# Tuning an antibody Fv against ribosomal protein uS19c

An arginine projecting from a helix is the most distinctive residue of this site on small ribosomal subunit protein uS19c. Lysines and a histidine share its helix, and nearby loops add aromatic and hydroxyl side chains. Every structure and binding outcome below is computed, and none has been measured.

Target sequence: MTRSLKKNPFIAKHLLRKIAMLNTTWEKEIIVTWSRTSTIIPTMIGHTIAVHNGKEHFPIYITDRMVGHKLGEFSSTLNFRGHAKNDNRSRR

Starting Fv: VH: EVQLVQSGAEVKKPGSSVKVSCKASGYTFTKYEIHWVRQAPGQGLEWIGEIELPVDTIKYNQKFKDRATLTVDKSTSTAYMELSSLRSEDTAVYYCARELGPDYYSFLGVWGQGTLVTVSS VL: DIQMTQSPSSVSASVGDRVTITCKASQSVERELAWYQQKPGKSPKLLIYKAGTRASGVPSRFSDSGSGTDFTLTISSLQPEDFATYFCQQDLYDETTFGGGTKVEIK

Folding the sequences together gives this model.
Amino acid sequence: MTRSLKKNPFIAKHLLRKIAMLNTTWEKEIIVTWSRTSTIIPTMIGHTIAVHNGKEHFPIYITDRMVGHKLGEFSSTLNFRGHAKNDNRSRR
Amino acid sequence: EVQLVQSGAEVKKPGSSVKVSCKASGYTFTKYEIHWVRQAPGQGLEWIGEIELPVDTIKYNQKFKDRATLTVDKSTSTAYMELSSLRSEDTAVYYCARELGPDYYSFLGVWGQGTLVTVSS
Amino acid sequence: DIQMTQSPSSVSASVGDRVTITCKASQSVERELAWYQQKPGKSPKLLIYKAGTRASGVPSRFSDSGSGTDFTLTISSLQPEDFATYFCQQDLYDETTFGGGTKVEIK
């Protein structure tokens, strides 16, 4: 029994196709999506994905610590200035 | 002009196979996905599978995975769908279709004229 | 498996009528929905995709609305050439699926 077949996280089809193409061509291009419910998988690490927050597409740089989380967790739906919860600019 | 031209109608016996061709013209064949969709008489549309070019990724509807084979001949810009172990319920019009454009969505902007496959004894 | 349920299965209407067709997904398809028109004996034709984008050459009387699970196609003023069967399609999930179709007939 392969361990990955029992846990198929949801990932939007267009994201999978875009990531596969960019990884094959070694290109870096911002990926635009509305899919807040897609799960971050290892092949996404190092890409920037702009995820819609209800108003605009907010760019998220994907790191290994984000794997397993949903894209929407990193794109706040708040309507005030700055994306205050996770945009603390404490990227220290 | 972008066109997909399919092979002609076929009459087949149960248990046999059919191979439908789809000749593409008017665009760079290796840059777009080709999908196969069928429609039984009086019924809706049923997706069979797709081949993504240029990477040659093939995906099947699980219903057809064991009986359908999608291939391409890049030198002739032709896609093929083969369906084996035919049954009477496989009687349908079979369409090839190309994705609308390179935005990585499978919305089908260009369709072949359809190929009627009739399975009867 | 994502089921796409269309209603009604058929509608009789007169030229000039406003016609509304619904498509319901068994779970969210976000915005990844398209509408097709098919006339008897012809291949399907893409009308609208990605929730609101009309394909080239499609008249403005065709529009759609919705997101998530509930979508509608509207023909604001039915023309004689609009008598056809209409299908929705989702493309969010790995296996794309179509609705069962809605036949628009002349009254």

Numbering is sequential along each chain and follows no antibody scheme. Binder residues are marked VH or VL, and unmarked residues belong to the target.

Initially, VH Glu33 and VH Glu99 form salt bridges with that arginine, Arg17, while VH Glu50 and VL Asp91 pair with Lys13. Each design is built on the best one so far, called the template, and compared with it.

## 1. VH Glu33Tyr + VL Leu92Glu

VH Glu33 in CDR-H1 lies against Arg17 and pairs with its charge. VL Leu92 in CDR-L3 rests on Phe10 and Ala12 and shares a backbone hydrogen bond with Lys13. Predicted affinity falls. The complex cannot be modelled confidently, so the new contacts are unknown, though a carboxylate is plausibly a poor match for a nonpolar patch.

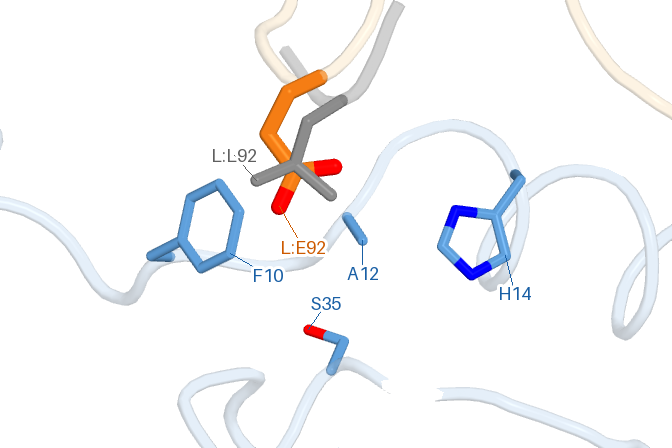
VL Leu92Glu, with the old side chain gray, the new one orange, and target Phe10, Ala12, His14 and Ser35 blue. Only one of the repeated predictions is pictured each time, with dashes for its possible hydrogen bonds; the text counts only contacts that most of the models share.

## 2. VH Pro54Ser

This CDR-H2 proline leans on Met21. With serine in its place, the modelled interaction is about as strong, and the template stays. Serine makes no lasting contact, which suggests that the packing against methionine contributes little.

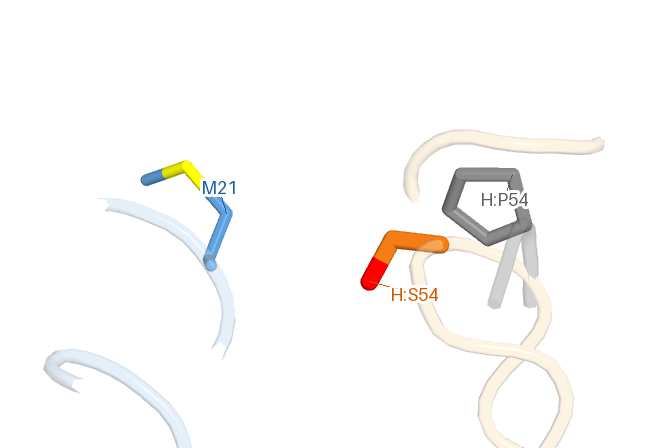
VH Pro54Ser beside target Met21.

## 3. VH Glu50Gln

VH Glu50 in CDR-H2 forms a salt bridge with Lys13. Predicted affinity holds roughly level, so glutamate is retained. Glutamine hydrogen-bonds to the same lysine, and a neutral partner apparently suffices here.

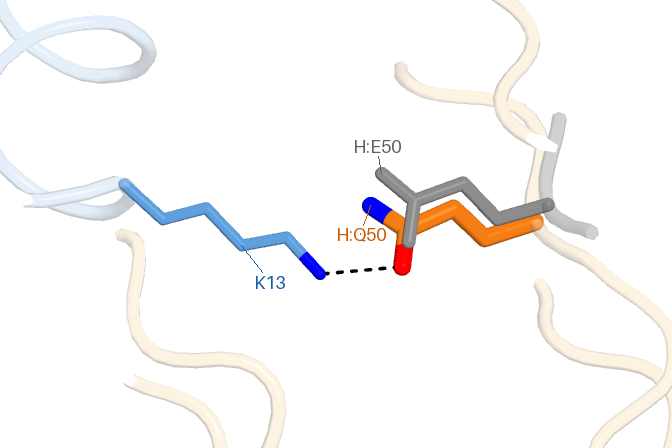
VH Glu50Gln beside target Lys13.

## 4. VL Thr96Ser

VL Thr96 sits in CDR-L3 without any steady hold on the target. The design is predicted to bind far better and becomes the template.

Serine has no steady contact either, but the interface shifts. VH Val55 now packs against Ala20, VL Glu32 against His14, and VL Asp91 against Lys13. Backbone hydrogen bonds from VH Tyr104 and VH Tyr105 to Arg17 disappear, as does the bond from VH Ser106 to Lys13. Removing a methyl group may let the loops settle differently, an indirect effect.

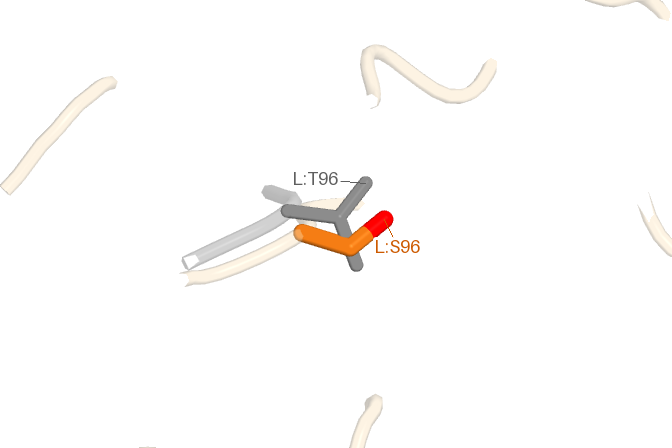
VL Thr96Ser, with no target residue near enough to draw.

## 5. VL Arg31Asn

In CDR-L1, VL Arg31 lies against Trp34. The modelled interaction gets weaker. Asparagine loses touch with the target, although VH Glu52 gains packing on Arg17. Arginine's length and flat guanidinium group probably suit the indole ring better than a short amide does.

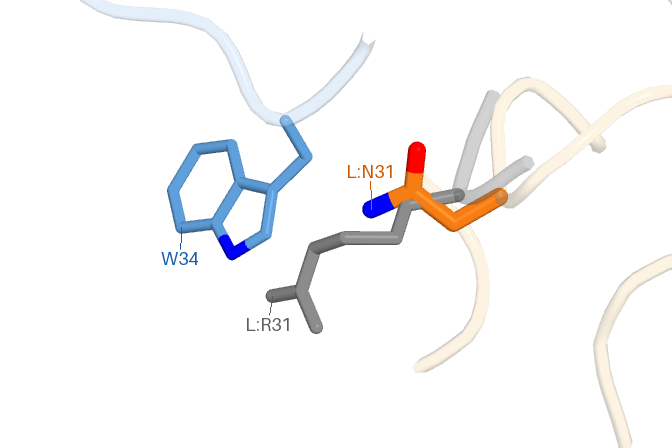
VL Arg31Asn beside target Trp34.

## 6. VH Lys31Tyr + VH Tyr104Glu

VH Lys31 in CDR-H1 only grazes Arg17, while VH Tyr104 in CDR-H3 packs against Lys18. Predicted affinity falls sharply. Neither new residue engages the target, so the glutamate finds no salt bridge with Lys18. Lost aromatic packing is a plausible cause, but the two changes cannot be separated.

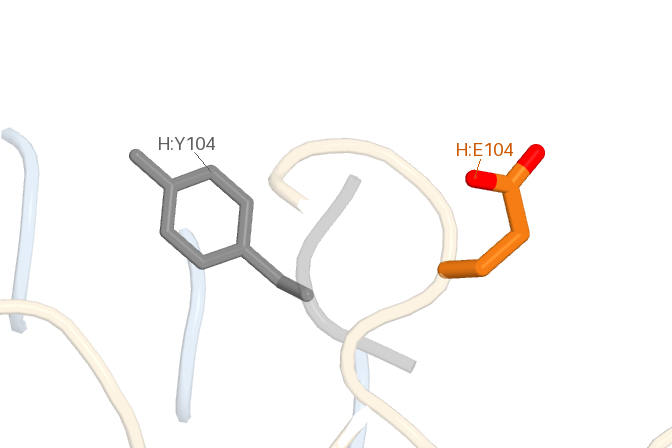
VH Tyr104Glu, with the old binder overlaid on the new pose and no target residue close enough to show.

## 7. VH Glu33Tyr + VL Glu32Asp

VH Glu33 packs and pairs with Arg17, and VL Glu32 in CDR-L1 rests on His14. By the model, this design is about as likely to bind, and the template is kept.

Tyrosine preserves the packing on Arg17 without the salt bridge, and aspartate hydrogen-bonds to His14. VH Ser106 gains hydrogen bonds to Lys13 and Arg17, while VH Val55 leaves Ala20. Gains and losses may cancel. Tolerance of tyrosine here casts suspicion on VL Leu92Glu in design 1, though the backgrounds differ.

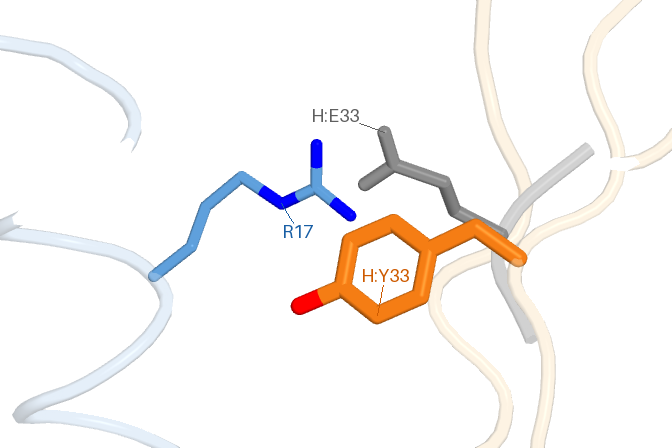
VH Glu33Tyr beside target Arg17.

## 8. VH Glu50Ser + VH Glu99Ala

VH Glu50 pairs with Lys13, and VH Glu99 in CDR-H3 with Arg17. The modelled interface deteriorates. Serine hardly reaches Lys13 and alanine makes no stable contact, while VH Glu52 picks up packing on Arg17. Since glutamine is tolerated at VH 50, the cost may come from serine's short reach, the loss of VH Glu99, or removing both charges together.

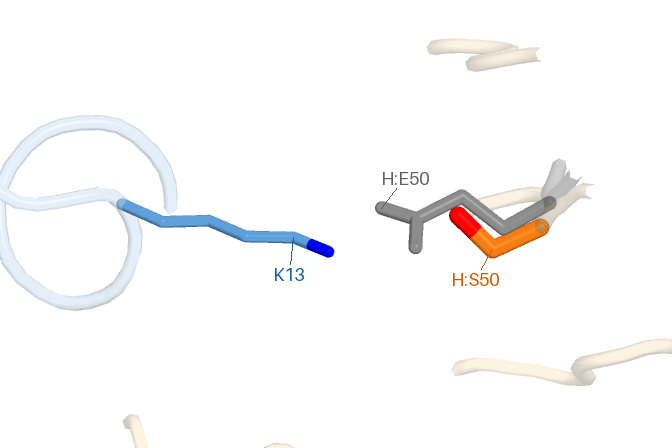
VH Glu50Ser beside target Lys13.

## 9. VH Leu53Glu + VL Leu92Tyr

VH Leu53 in CDR-H2 brushes Arg17 and Met21, and VL Leu92 covers Phe10 and Ala12. This pair is predicted to bind much worse.

The glutamate holds nothing on the target. Tyrosine keeps leucine's contacts and adds packing and a hydrogen bond with Ser35, and VH Ser106 bonds to Arg17. However, VL Glu30 loses its hold on Ser35 and Thr37. The larger ring may displace it, although the VH change could also contribute.

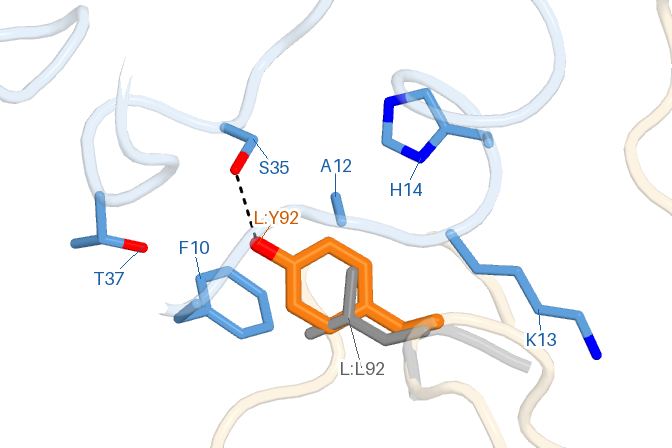
VL Leu92Tyr among target Phe10, Ala12, Lys13, His14, Ser35 and Thr37.

## 10. VL Leu92Phe

Here the leucine over Phe10 and Ala12 changes alone. The modelled interaction gets much weaker. Phenylalanine retains that packing and the backbone bond with Lys13, and VH Ser106 again bonds to Arg17, but VL Glu30 loses its hydrogen bond to Ser35. Both aromatic replacements thus coincide with a disturbance of the same neighbour, suggesting that a ring is too bulky here.

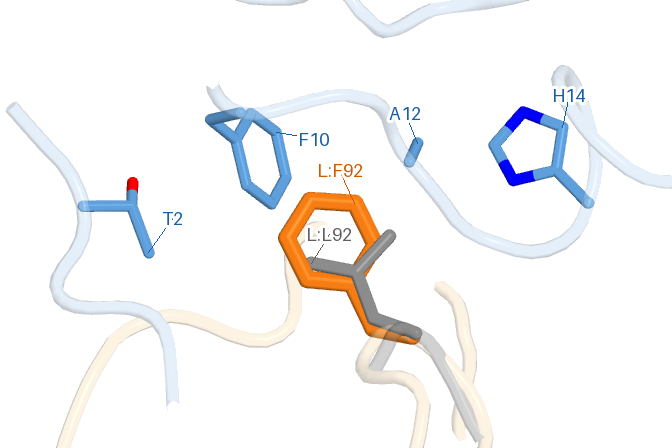
VL Leu92Phe with target Thr2, Phe10, Ala12 and His14.

## 11. VH Ser106Gly

In the template, this CDR-H3 serine has only glancing contact with Lys13 and Arg17. Predicted affinity rises, and the change is carried forward.

Glycine itself merely skims Arg17. That arginine, however, gains salt bridges with VH Glu50 and VH Glu52 and a hydrogen bond with the VH Tyr105 backbone, while giving up VH Glu99. Extra room or backbone freedom probably lets it sit better among the acids.

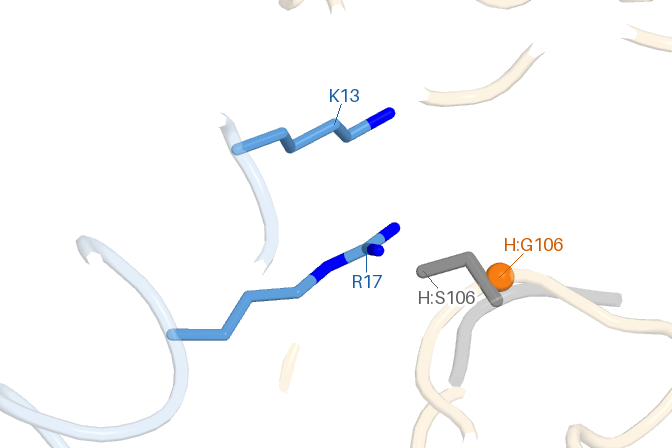
VH Ser106Gly near target Lys13 and Arg17.

## 12. VL Arg31Ser + VL Leu92Phe

VL Arg31 contacts Trp34, and VL Leu92 sits on Phe10 and Ala12. The design is far less likely to bind, by the model. Serine lets go of Trp34, while phenylalanine keeps leucine's contacts. Hydrogen bonds from VL Glu30 to Ser35 and from the VH Tyr105 backbone to Arg17 are lost. Given design 10, the ring could account for much of the drop.

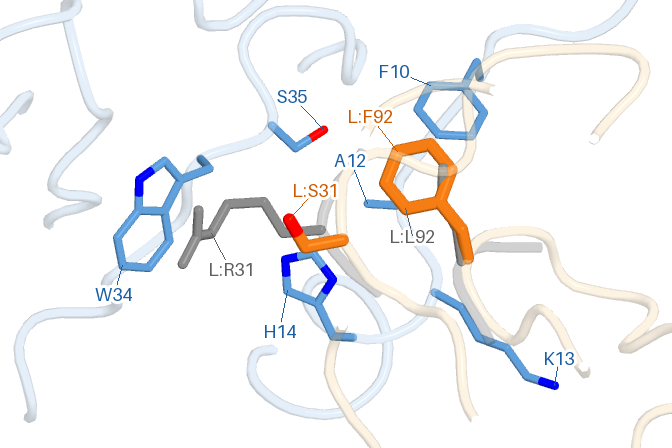
VL Arg31Ser + VL Leu92Phe with target Phe10, Ala12, Lys13, His14, Trp34 and Ser35.

## 13. VH Lys59Asp

VH Lys59 in CDR-H2 just reaches Lys13. On reversing its charge, predicted affinity falls. Aspartate stays in marginal contact with Lys13 and forms no salt bridge, and VH Tyr105 loses its packing on His14. An opposite charge seems to be of little use unless it is positioned to pair.

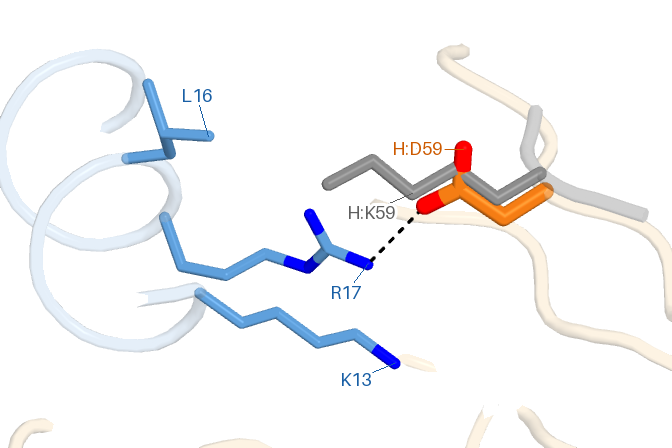
VH Lys59Asp near target Lys13, Leu16 and Arg17.

## 14. VH Lys59Arg + VL Asp94Ile

VH Lys59 grazes Lys13, and VL Asp94 in CDR-L3 hydrogen-bonds to that lysine through its backbone. The modelled interface improves, and both changes enter the template.

Arginine lightly touches Leu16 as well as Lys13, and isoleucine keeps the backbone bond, which needs no acidic side chain. The VH Tyr105 backbone loses its bond to Arg17. These contacts do not clearly explain the gain, and neither change can be credited alone.

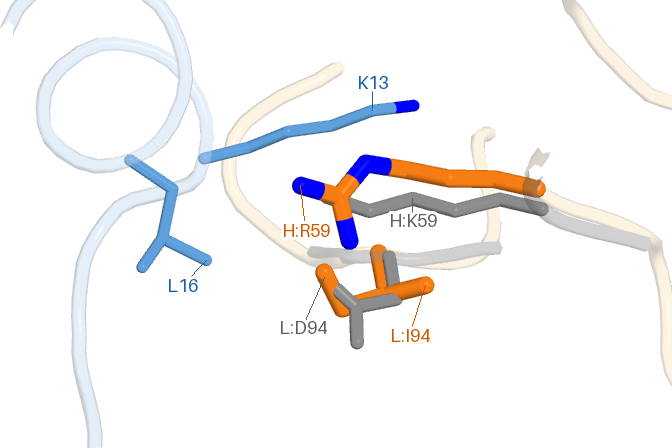
VH Lys59Arg + VL Asp94Ile near target Lys13 and Leu16.

## 15. VL Glu30Asp

VL Glu30 in CDR-L1 packs against Ser35 and hydrogen-bonds to both Ser35 and Thr37. The aspartate version is predicted to bind worse. Only a faint contact with Ser35 remains. The charge is the same, so the likely problem is a side chain one methylene too short.

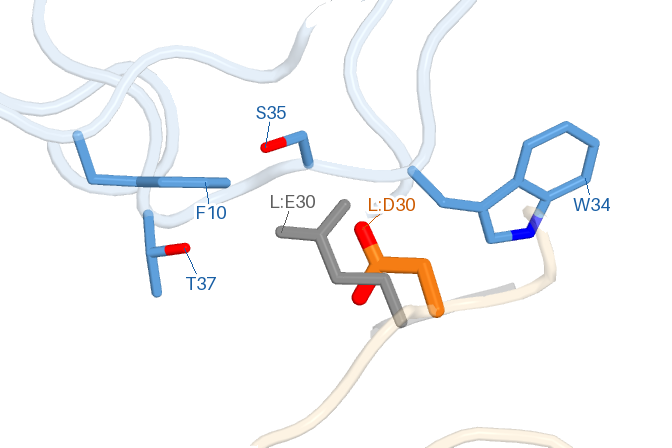
VL Glu30Asp with target Phe10, Trp34, Ser35 and Thr37.

## 16. VH Arg59Asn

VH Arg59 sits at the fringe of Lys13 and Leu16. The modelled interaction gets weaker, and asparagine makes no persistent contact. Together with design 13, this suggests that a long, basic side chain suits the position better than a short polar one.

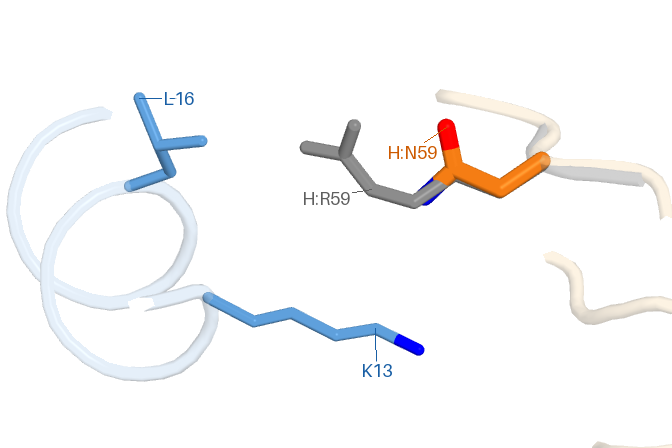
VH Arg59Asn near target Lys13 and Leu16.

## 17. VH Pro102Arg

This CDR-H3 proline makes slight contact with Lys18. Predicted affinity is essentially unchanged, and the template stands. Arginine does not engage the target, so its charge is probably accommodated in solvent.

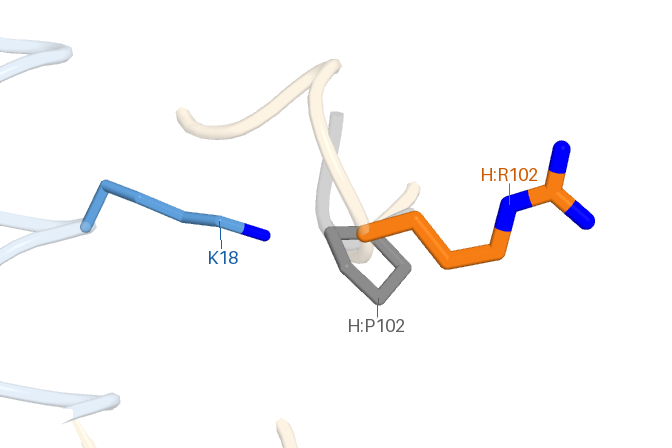
VH Pro102Arg near target Lys18.

## What this target wants from a binder

The best overall is design 14, which carries VH Lys59Arg + VH Ser106Gly + VL Asp94Ile + VL Thr96Ser. It is predicted to bind far better than the start, and its interface is modelled with confidence.

Final Fv: VH: EVQLVQSGAEVKKPGSSVKVSCKASGYTFTKYEIHWVRQAPGQGLEWIGEIELPVDTIRYNQKFKDRATLTVDKSTSTAYMELSSLRSEDTAVYYCARELGPDYYGFLGVWGQGTLVTVSS VL: DIQMTQSPSSVSASVGDRVTITCKASQSVERELAWYQQKPGKSPKLLIYKAGTRASGVPSRFSDSGSGTDFTLTISSLQPEDFATYFCQQDLYIESTFGGGTKVEIK

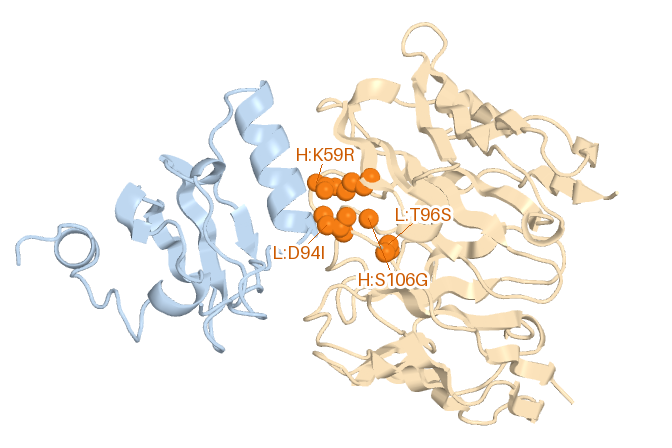
The whole final complex, with the target pale blue, the binder pale orange and side chains that differ from the start as orange spheres.

The predictions favor an acidic pocket around the target's basic helix. VH Glu33, VH Glu50, VH Glu52 and VL Asp91 pair with Arg17, while VH Glu50 and VL Asp91 also hold Lys13. VH Asp103 pairs with Lys18, though it lies near the like charge of Glu29. VH Tyr105 adds packing across His14, Arg17 and Lys18. Some acids appear replaceable when the substitute keeps a contact.

On the target's loops, the models prefer a precise fit: leucine at VL 92 against Phe10 and Ala12, glutamate at VL 30 to reach Ser35 and Thr37, and arginine at VL 31 against Trp34. Where direct contact is slight or absent, they favor small residues at VL 96 (serine) and VH 106 (glycine), and a long basic one at VH 59, with arginine best supported alongside isoleucine at VL 94.

The predictions argue against aromatic rings, and possibly an acid, at VL 92, and against shorter side chains at VL 30, VL 31 and VH 59. They also disfavor stripping VH Glu50 and VH Glu99 together. Adding negative charge merely because the site is basic finds no support: every design that puts an acid at a previously non-acidic position is predicted to bind worse, although most of those carry a second change.